The surface covered by this binder is a largely helical face of an Imm30 family immunity protein from Nostoc sp., where small and hydrophobic side chains lie among acidic and other polar ones. The binder is a nanobody, numbered sequentially along its chain rather than by an antibody scheme. None of these binders has been made or tested; all structures and binding effects are predictions.

Target: MNQNNLLAILRQNRLMQTQQQVTDFENALAEIANNPEQQNLSAYHLILDGQCQQPEVMFSLIDFLESFDIEEQIAAFIKVVPQLMINAPEWTKIIHDRILNDDSAFM

Starting binder: QVQLVESGGGLVRTGGSLRLSCAASGSTSDIMLWKWYRQAPGLQREWIATIFRSGNTRYASSVEGRFTGSRENEETVYLYLNNLEPEDTAVYYCEVFNLKERQSYWGQGTQVTVSS

At the outset, the binder's CDR1 places M32 against the target's L29, A30 and A33. In CDR2, F52, S54 and N56 gather around the target's E26, R53 pairs with its D63, and R58 lies on its T23 and N27. CDR3 brings F97, L99, K100 and R102 to the target's A33, N34, P36, D63, F64 and S67. Each trial modifies the running best, initially this starting design.

Relative to the running best, R53->T + R58->K makes the binder a far poorer predicted binder of the target. No reliable pose emerges. Threonine is too short and uncharged to reproduce the salt bridge to the target's D63, while lysine lacks arginine's flat end for resting on T23 and N27. Either change could matter, and neither is kept.

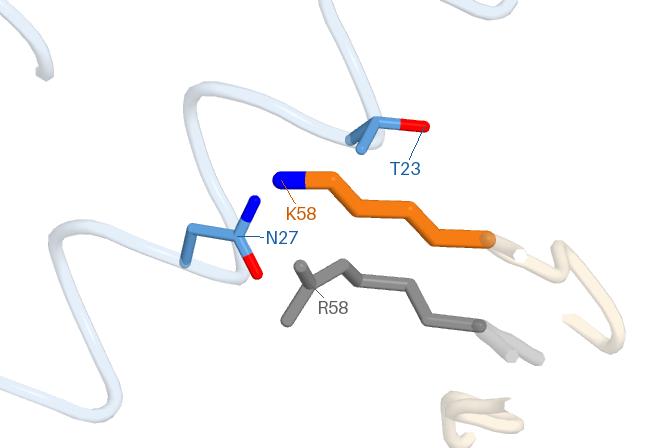
R58->K beside target T23 and N27, with the old side chain gray, the new one orange and target residues blue, as in all the close-ups. Only one of the repeated predictions is pictured each time, with dashes for its possible hydrogen bonds; the text counts only contacts that most of the models share.

If M32->I + R102->W is introduced, binding is predicted to weaken sharply. The binder can no longer be placed with confidence. Branched isoleucine may fit the target's L29, A30 and A33 less well than flexible methionine, and rigid tryptophan may struggle to replace an arginine that both touches P36 and hydrogen-bonds to S67.

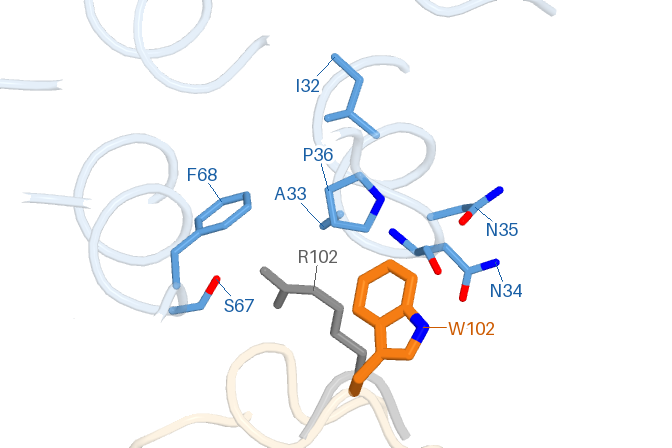
R102->W near target P36, S67 and F68.

For this binder, L33->F + T57->P is predicted to help binding. In CDR1, leucine only grazes the target's A30, whereas phenylalanine settles against it; an alanine leaves room for a broad ring. Position 57 in CDR2 makes no lasting contact before or after, though proline could stiffen the loop. The binder's F52 also gains the target's N27, while its N56 stops packing against E26. The credit cannot be divided, and both substitutions enter the running best.

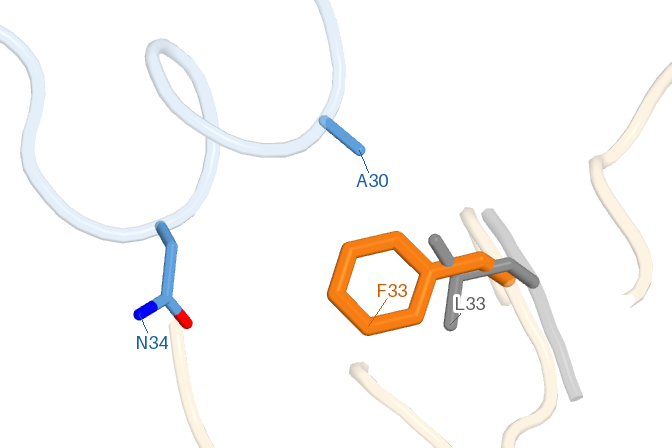
L33->F beside target A30 and N34.

The R58->L + R102->Y variant is predicted to engage the target far less strongly than the running best. Its placement is uncertain. The substitutions remove two positive charges facing an acidic target, along with the arginine contacts to its T23 and N27 on one side and P36 and S67 on the other.

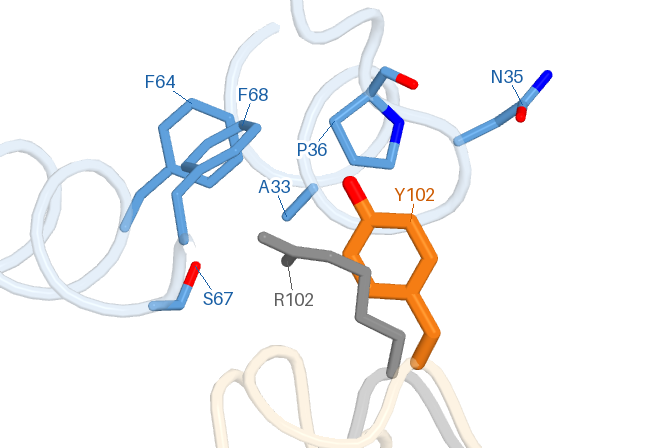
R102->Y near target P36, F64, S67 and F68.

Predicted binding under R53->H + L99->I is severely impaired. With no dependable pose, the explanation rests on the old contacts. Histidine, shorter and mostly neutral, is an unlikely salt-bridge partner for the target's D63. Isoleucine branches nearer the backbone than leucine and may fit differently against D63, F64 and S67.

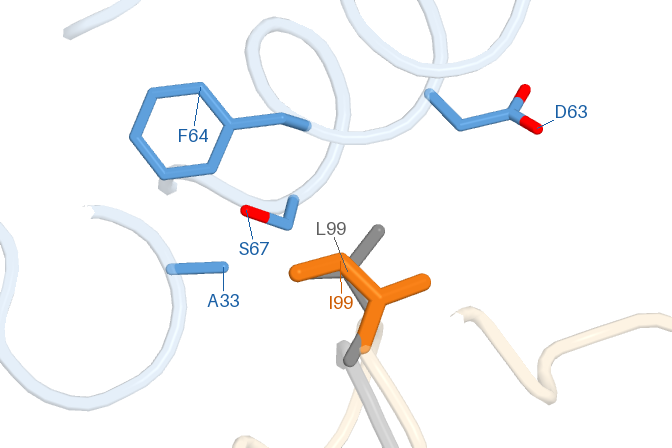
L99->I beside target D63, F64 and S67.

Relative to the running best, M32->F + R58->F makes the binder a far better predicted binder of the target. The binder's F32 keeps the target's L29 and A33 and extends to S60 and F64, bridging the two helical stretches. F58 covers T23 and N27 as arginine did, suggesting that a flat surface can serve there without charge. The binder's R53 adds packing against D63, and its S54 against the target's E56 and V57. The wider reach of F32 is a plausible cause, though it is not isolated. Both substitutions are carried forward.

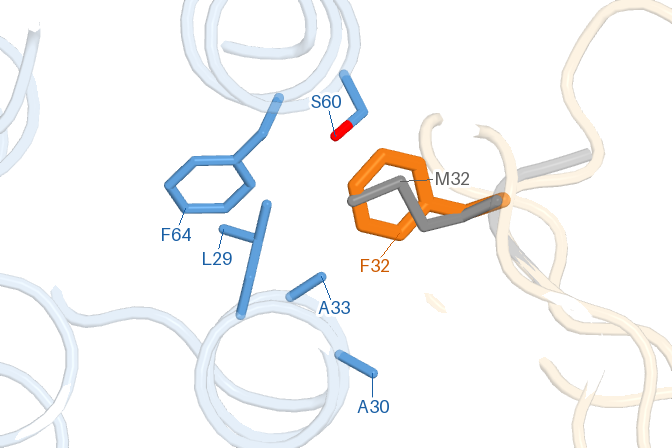
M32->F among target L29, A30, A33, S60 and F64.

If R53->Y + F58->K is introduced, binding is expected to weaken. Tyrosine still lies against the target's S60 and D63, but offers D63 a hydrogen bond in place of a salt bridge. Lysine holds T23 and loses N27. The binder's S54 gains a backbone hydrogen bond to E26 but leaves the target's E56 and V57, and its F32 leaves F64. The looser packing and lost charge pair probably outweigh the new bonds, and the running best stands.

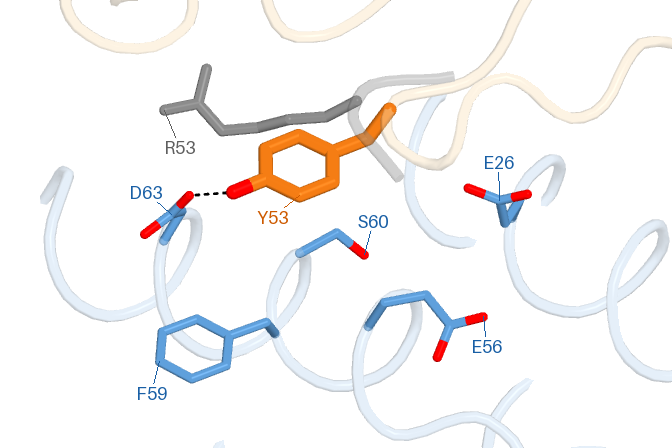
R53->Y near target E56, F59, S60 and D63.

For this binder, F52->Y + F58->L is predicted to hinder binding greatly. No convincing complex forms in the model. Both CDR2 rings normally meet the target's N27, with F52 also on E26 and F58 on T23. An added hydroxyl may crowd the first site, while leucine offers less flat surface at the second.

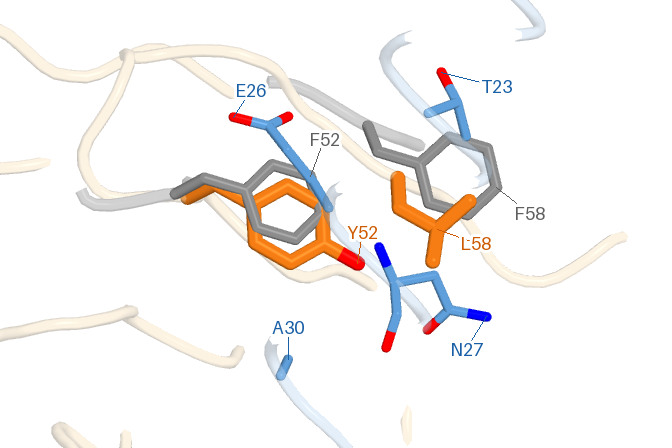
F52->Y + F58->L beside target T23, E26, N27 and A30.

The F97->Y + L99->M variant is expected to engage the target much less strongly than the running best. These mild-looking CDR3 changes leave the pose unresolved. Tyrosine adds a polar tip to the ring that rests on the target's A33 and N34, and methionine trades leucine's compact shape for a flexible chain beside F64. The fit here may be too close for one or both.

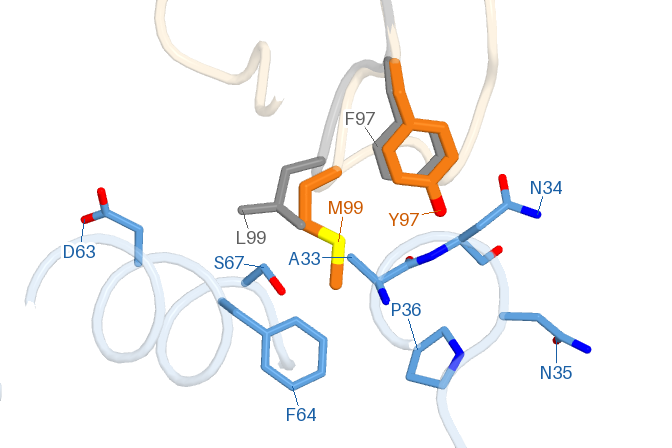
F97->Y + L99->M near target A33, N34, D63, F64 and S67.

Predicted binding under F32->L + R102->F is heavily impaired. The model finds no trustworthy placement. Leucine may not span the target's L29, A33, S60 and F64 as the ring does, and phenylalanine at binder position 102 has no side-chain donor for the hydrogen bond to S67.

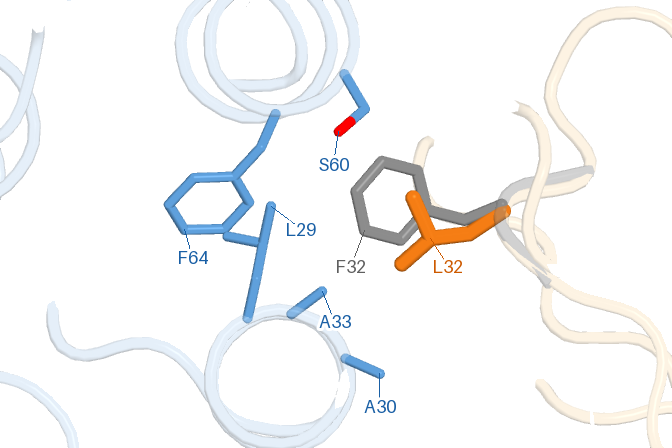
F32->L among target L29, A33, S60 and F64.

Relative to the running best, F52->P + F97->Y makes the binder a much poorer predicted binder of the target. The pose is again indeterminate. Proline removes the ring from the target's E26 and N27 and may distort CDR2. Tyrosine at binder position 97 recurs with a different partner, which raises suspicion without establishing its effect.

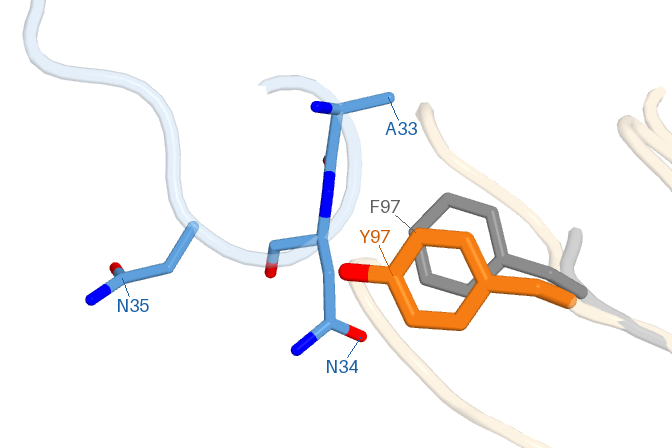
F97->Y beside target A33, N34 and N35.

If N56->Y + L99->Y is introduced, binding is predicted to fall steeply. Neither tyrosine can be located reliably on the target. The first replaces a small hydrogen-bond partner of the target's E26, and the second puts a long ring where leucine meets D63, F64 and S67. Excess bulk is a reasonable guess at either site.

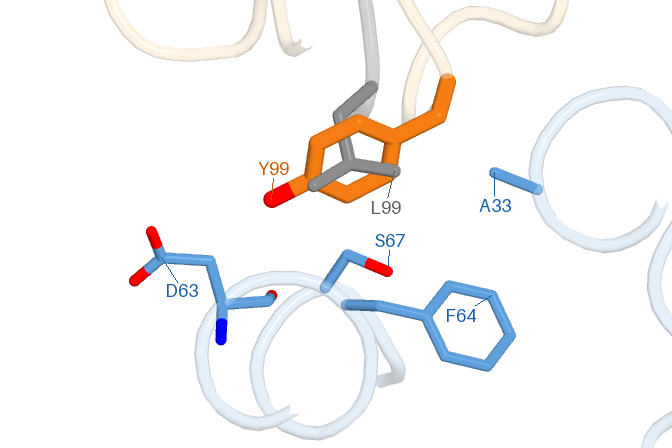
L99->Y beside target A33, D63, F64 and S67.

For this binder, F32->N + S54->M is expected to hinder binding severely. The binder moves to a different pose, with its N32 against the target's I78 and its M54 just brushing P82. Losing both the hydrophobic ring and the serine hydroxyl that bonds to E26 plausibly undermines the original arrangement.

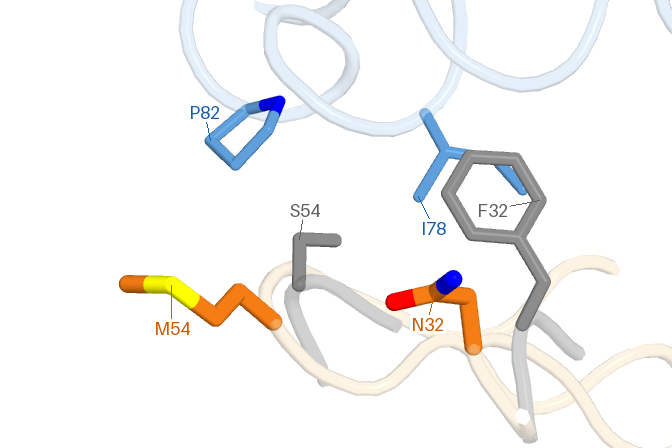
F32->N + S54->M with target I78 and P82.

The F33->A + F97->Y variant is predicted to engage the target far more weakly than the running best. No pose is well supported. Alanine strips away the binder ring that covers the target's A30, while tyrosine once more alters the one beside the target's A33 and N34, so two neighboring contacts are disturbed together.

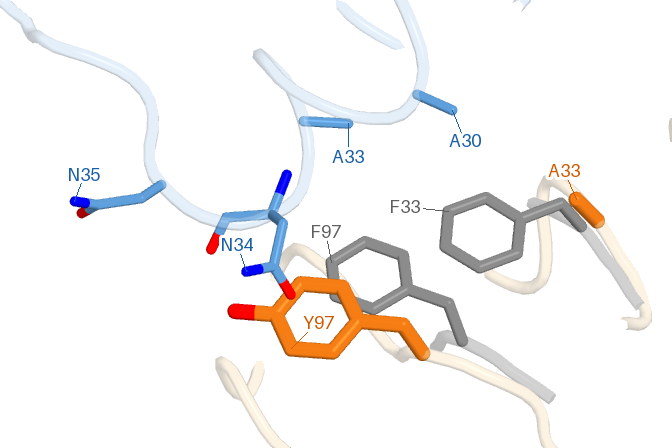
F33->A + F97->Y near target A30, A33 and N34.

Predicted binding under F32->L + N56->D is impaired. The pose shifts, bringing the binder's L32 to the target's I78 and its D56 to V81 and M85. In the original pose, aspartate would face the like charge of E26 and leucine would cover less than phenylalanine, which may explain the move. These new contacts belong to a different arrangement and say little about the original site.

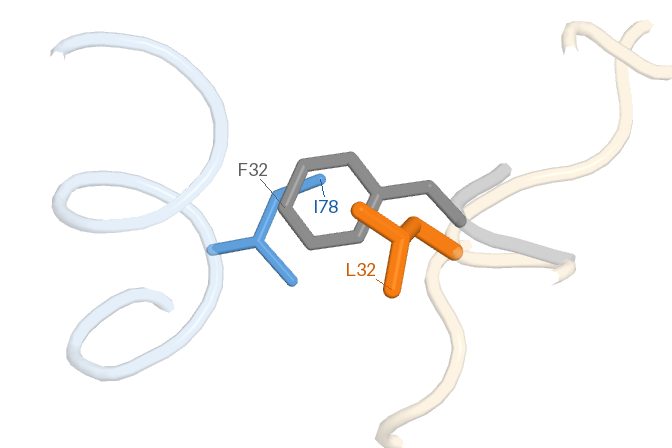
F32->L with target I78.

Relative to the running best, F32->Y + L99->I makes the binder a far weaker predicted binder of the target. Its position cannot be pinned down. Both binder residues normally touch the target's F64, so a hydroxyl near this hydrophobic patch and a reshaped side chain beside it could compound each other.

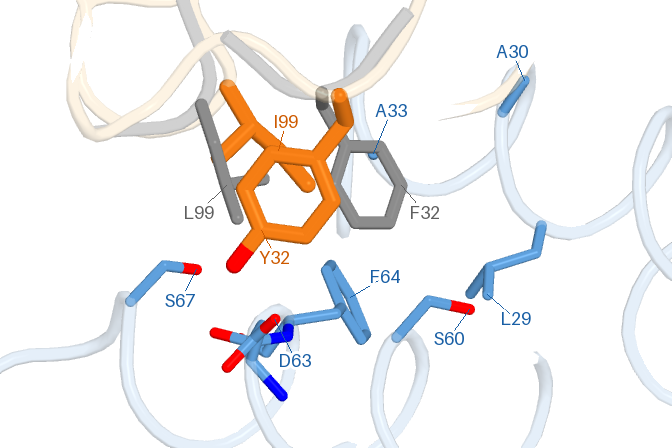
F32->Y + L99->I near target L29, A33, S60, F64 and S67.

If F97->S + R102->M is introduced, binding is expected to weaken greatly. The prediction yields no firm pose. Serine is too small to cover the target's A33 and N34 as the ring does. Methionine retains much of arginine's length, but lacks its charge and its hydrogen-bond donors for S67.

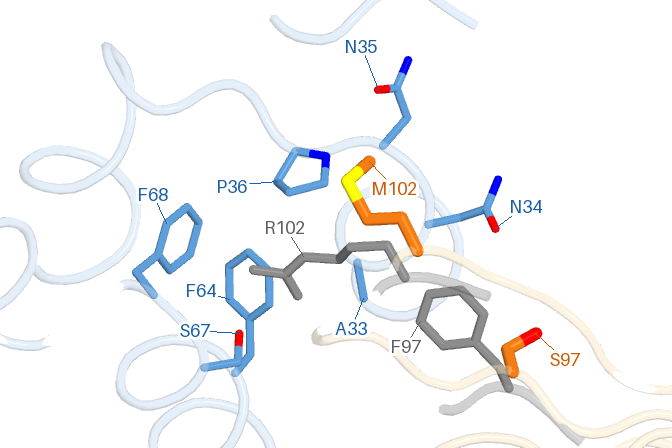
F97->S + R102->M near target A33, N34, P36 and S67.

For this binder, S54->D + R102->N is predicted to hinder binding badly. The binder again lacks a credible placement. Aspartate would bring negative charge between the target's E26 and E56, and asparagine, although polar, may be too short to reach both P36 and S67.

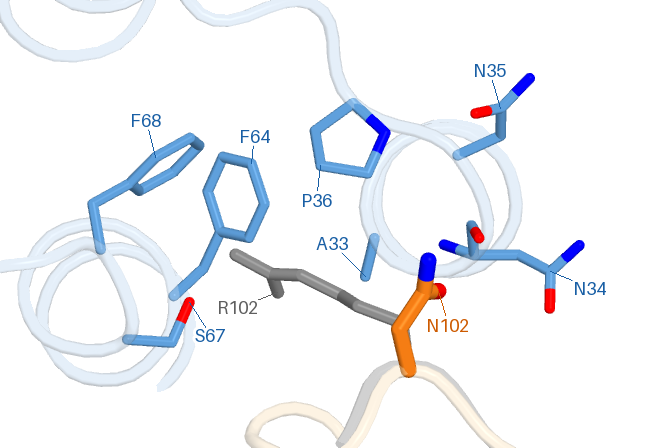
R102->N near target N34, P36, S67 and F68.

The best design overall carries M32->F + L33->F + T57->P + R58->F. It is predicted to bind far better than the starting design, with a confidently modelled interface.

Final binder: QVQLVESGGGLVRTGGSLRLSCAASGSTSDIFFWKWYRQAPGLQREWIATIFRSGNPFYASSVEGRFTGSRENEETVYLYLNNLEPEDTAVYYCEVFNLKERQSYWGQGTQVTVSS

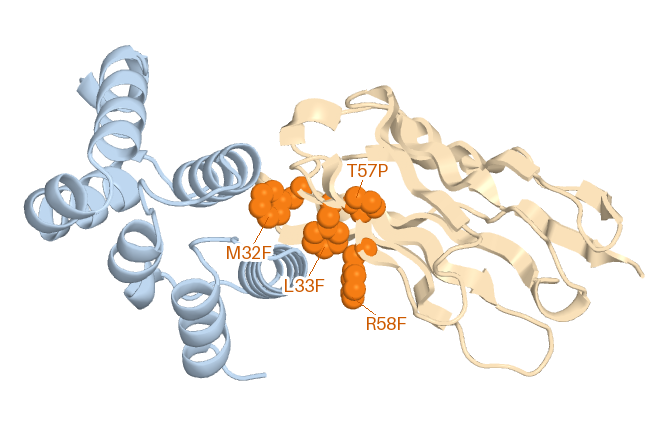
The final complex, with the target pale blue, the binder pale orange and side chains that differ from the start as orange spheres.

The predictions favor aromatic packing supported by specific polar contacts, although paired substitutions leave each individual preference an inference. Phenylalanine suits binder position 32, spanning the target's L29, A33, S60 and F64, and position 33, over A30. Further phenylalanines at 52 and 58 cover the target's E26, N27 and T23, while one at 97 covers its A33 and N34. Leucine fits at 99 beside the target's F64. Proline at 57 accompanies these choices without steady contact.

For the polar contacts, the predictions favor arginine at binder position 53 for the target's D63, small neutral hydrogen-bond donors at 54 and 56 for its E26, and arginine at 102 for its P36 and S67. They argue against negative charge near E26, against losing the arginines at 53 and 102, and against shrinking the contact rings. Even conservative changes, such as tyrosine for phenylalanine at 32, 52 or 97, or isoleucine for leucine at 99, appear only in designs predicted to bind far worse.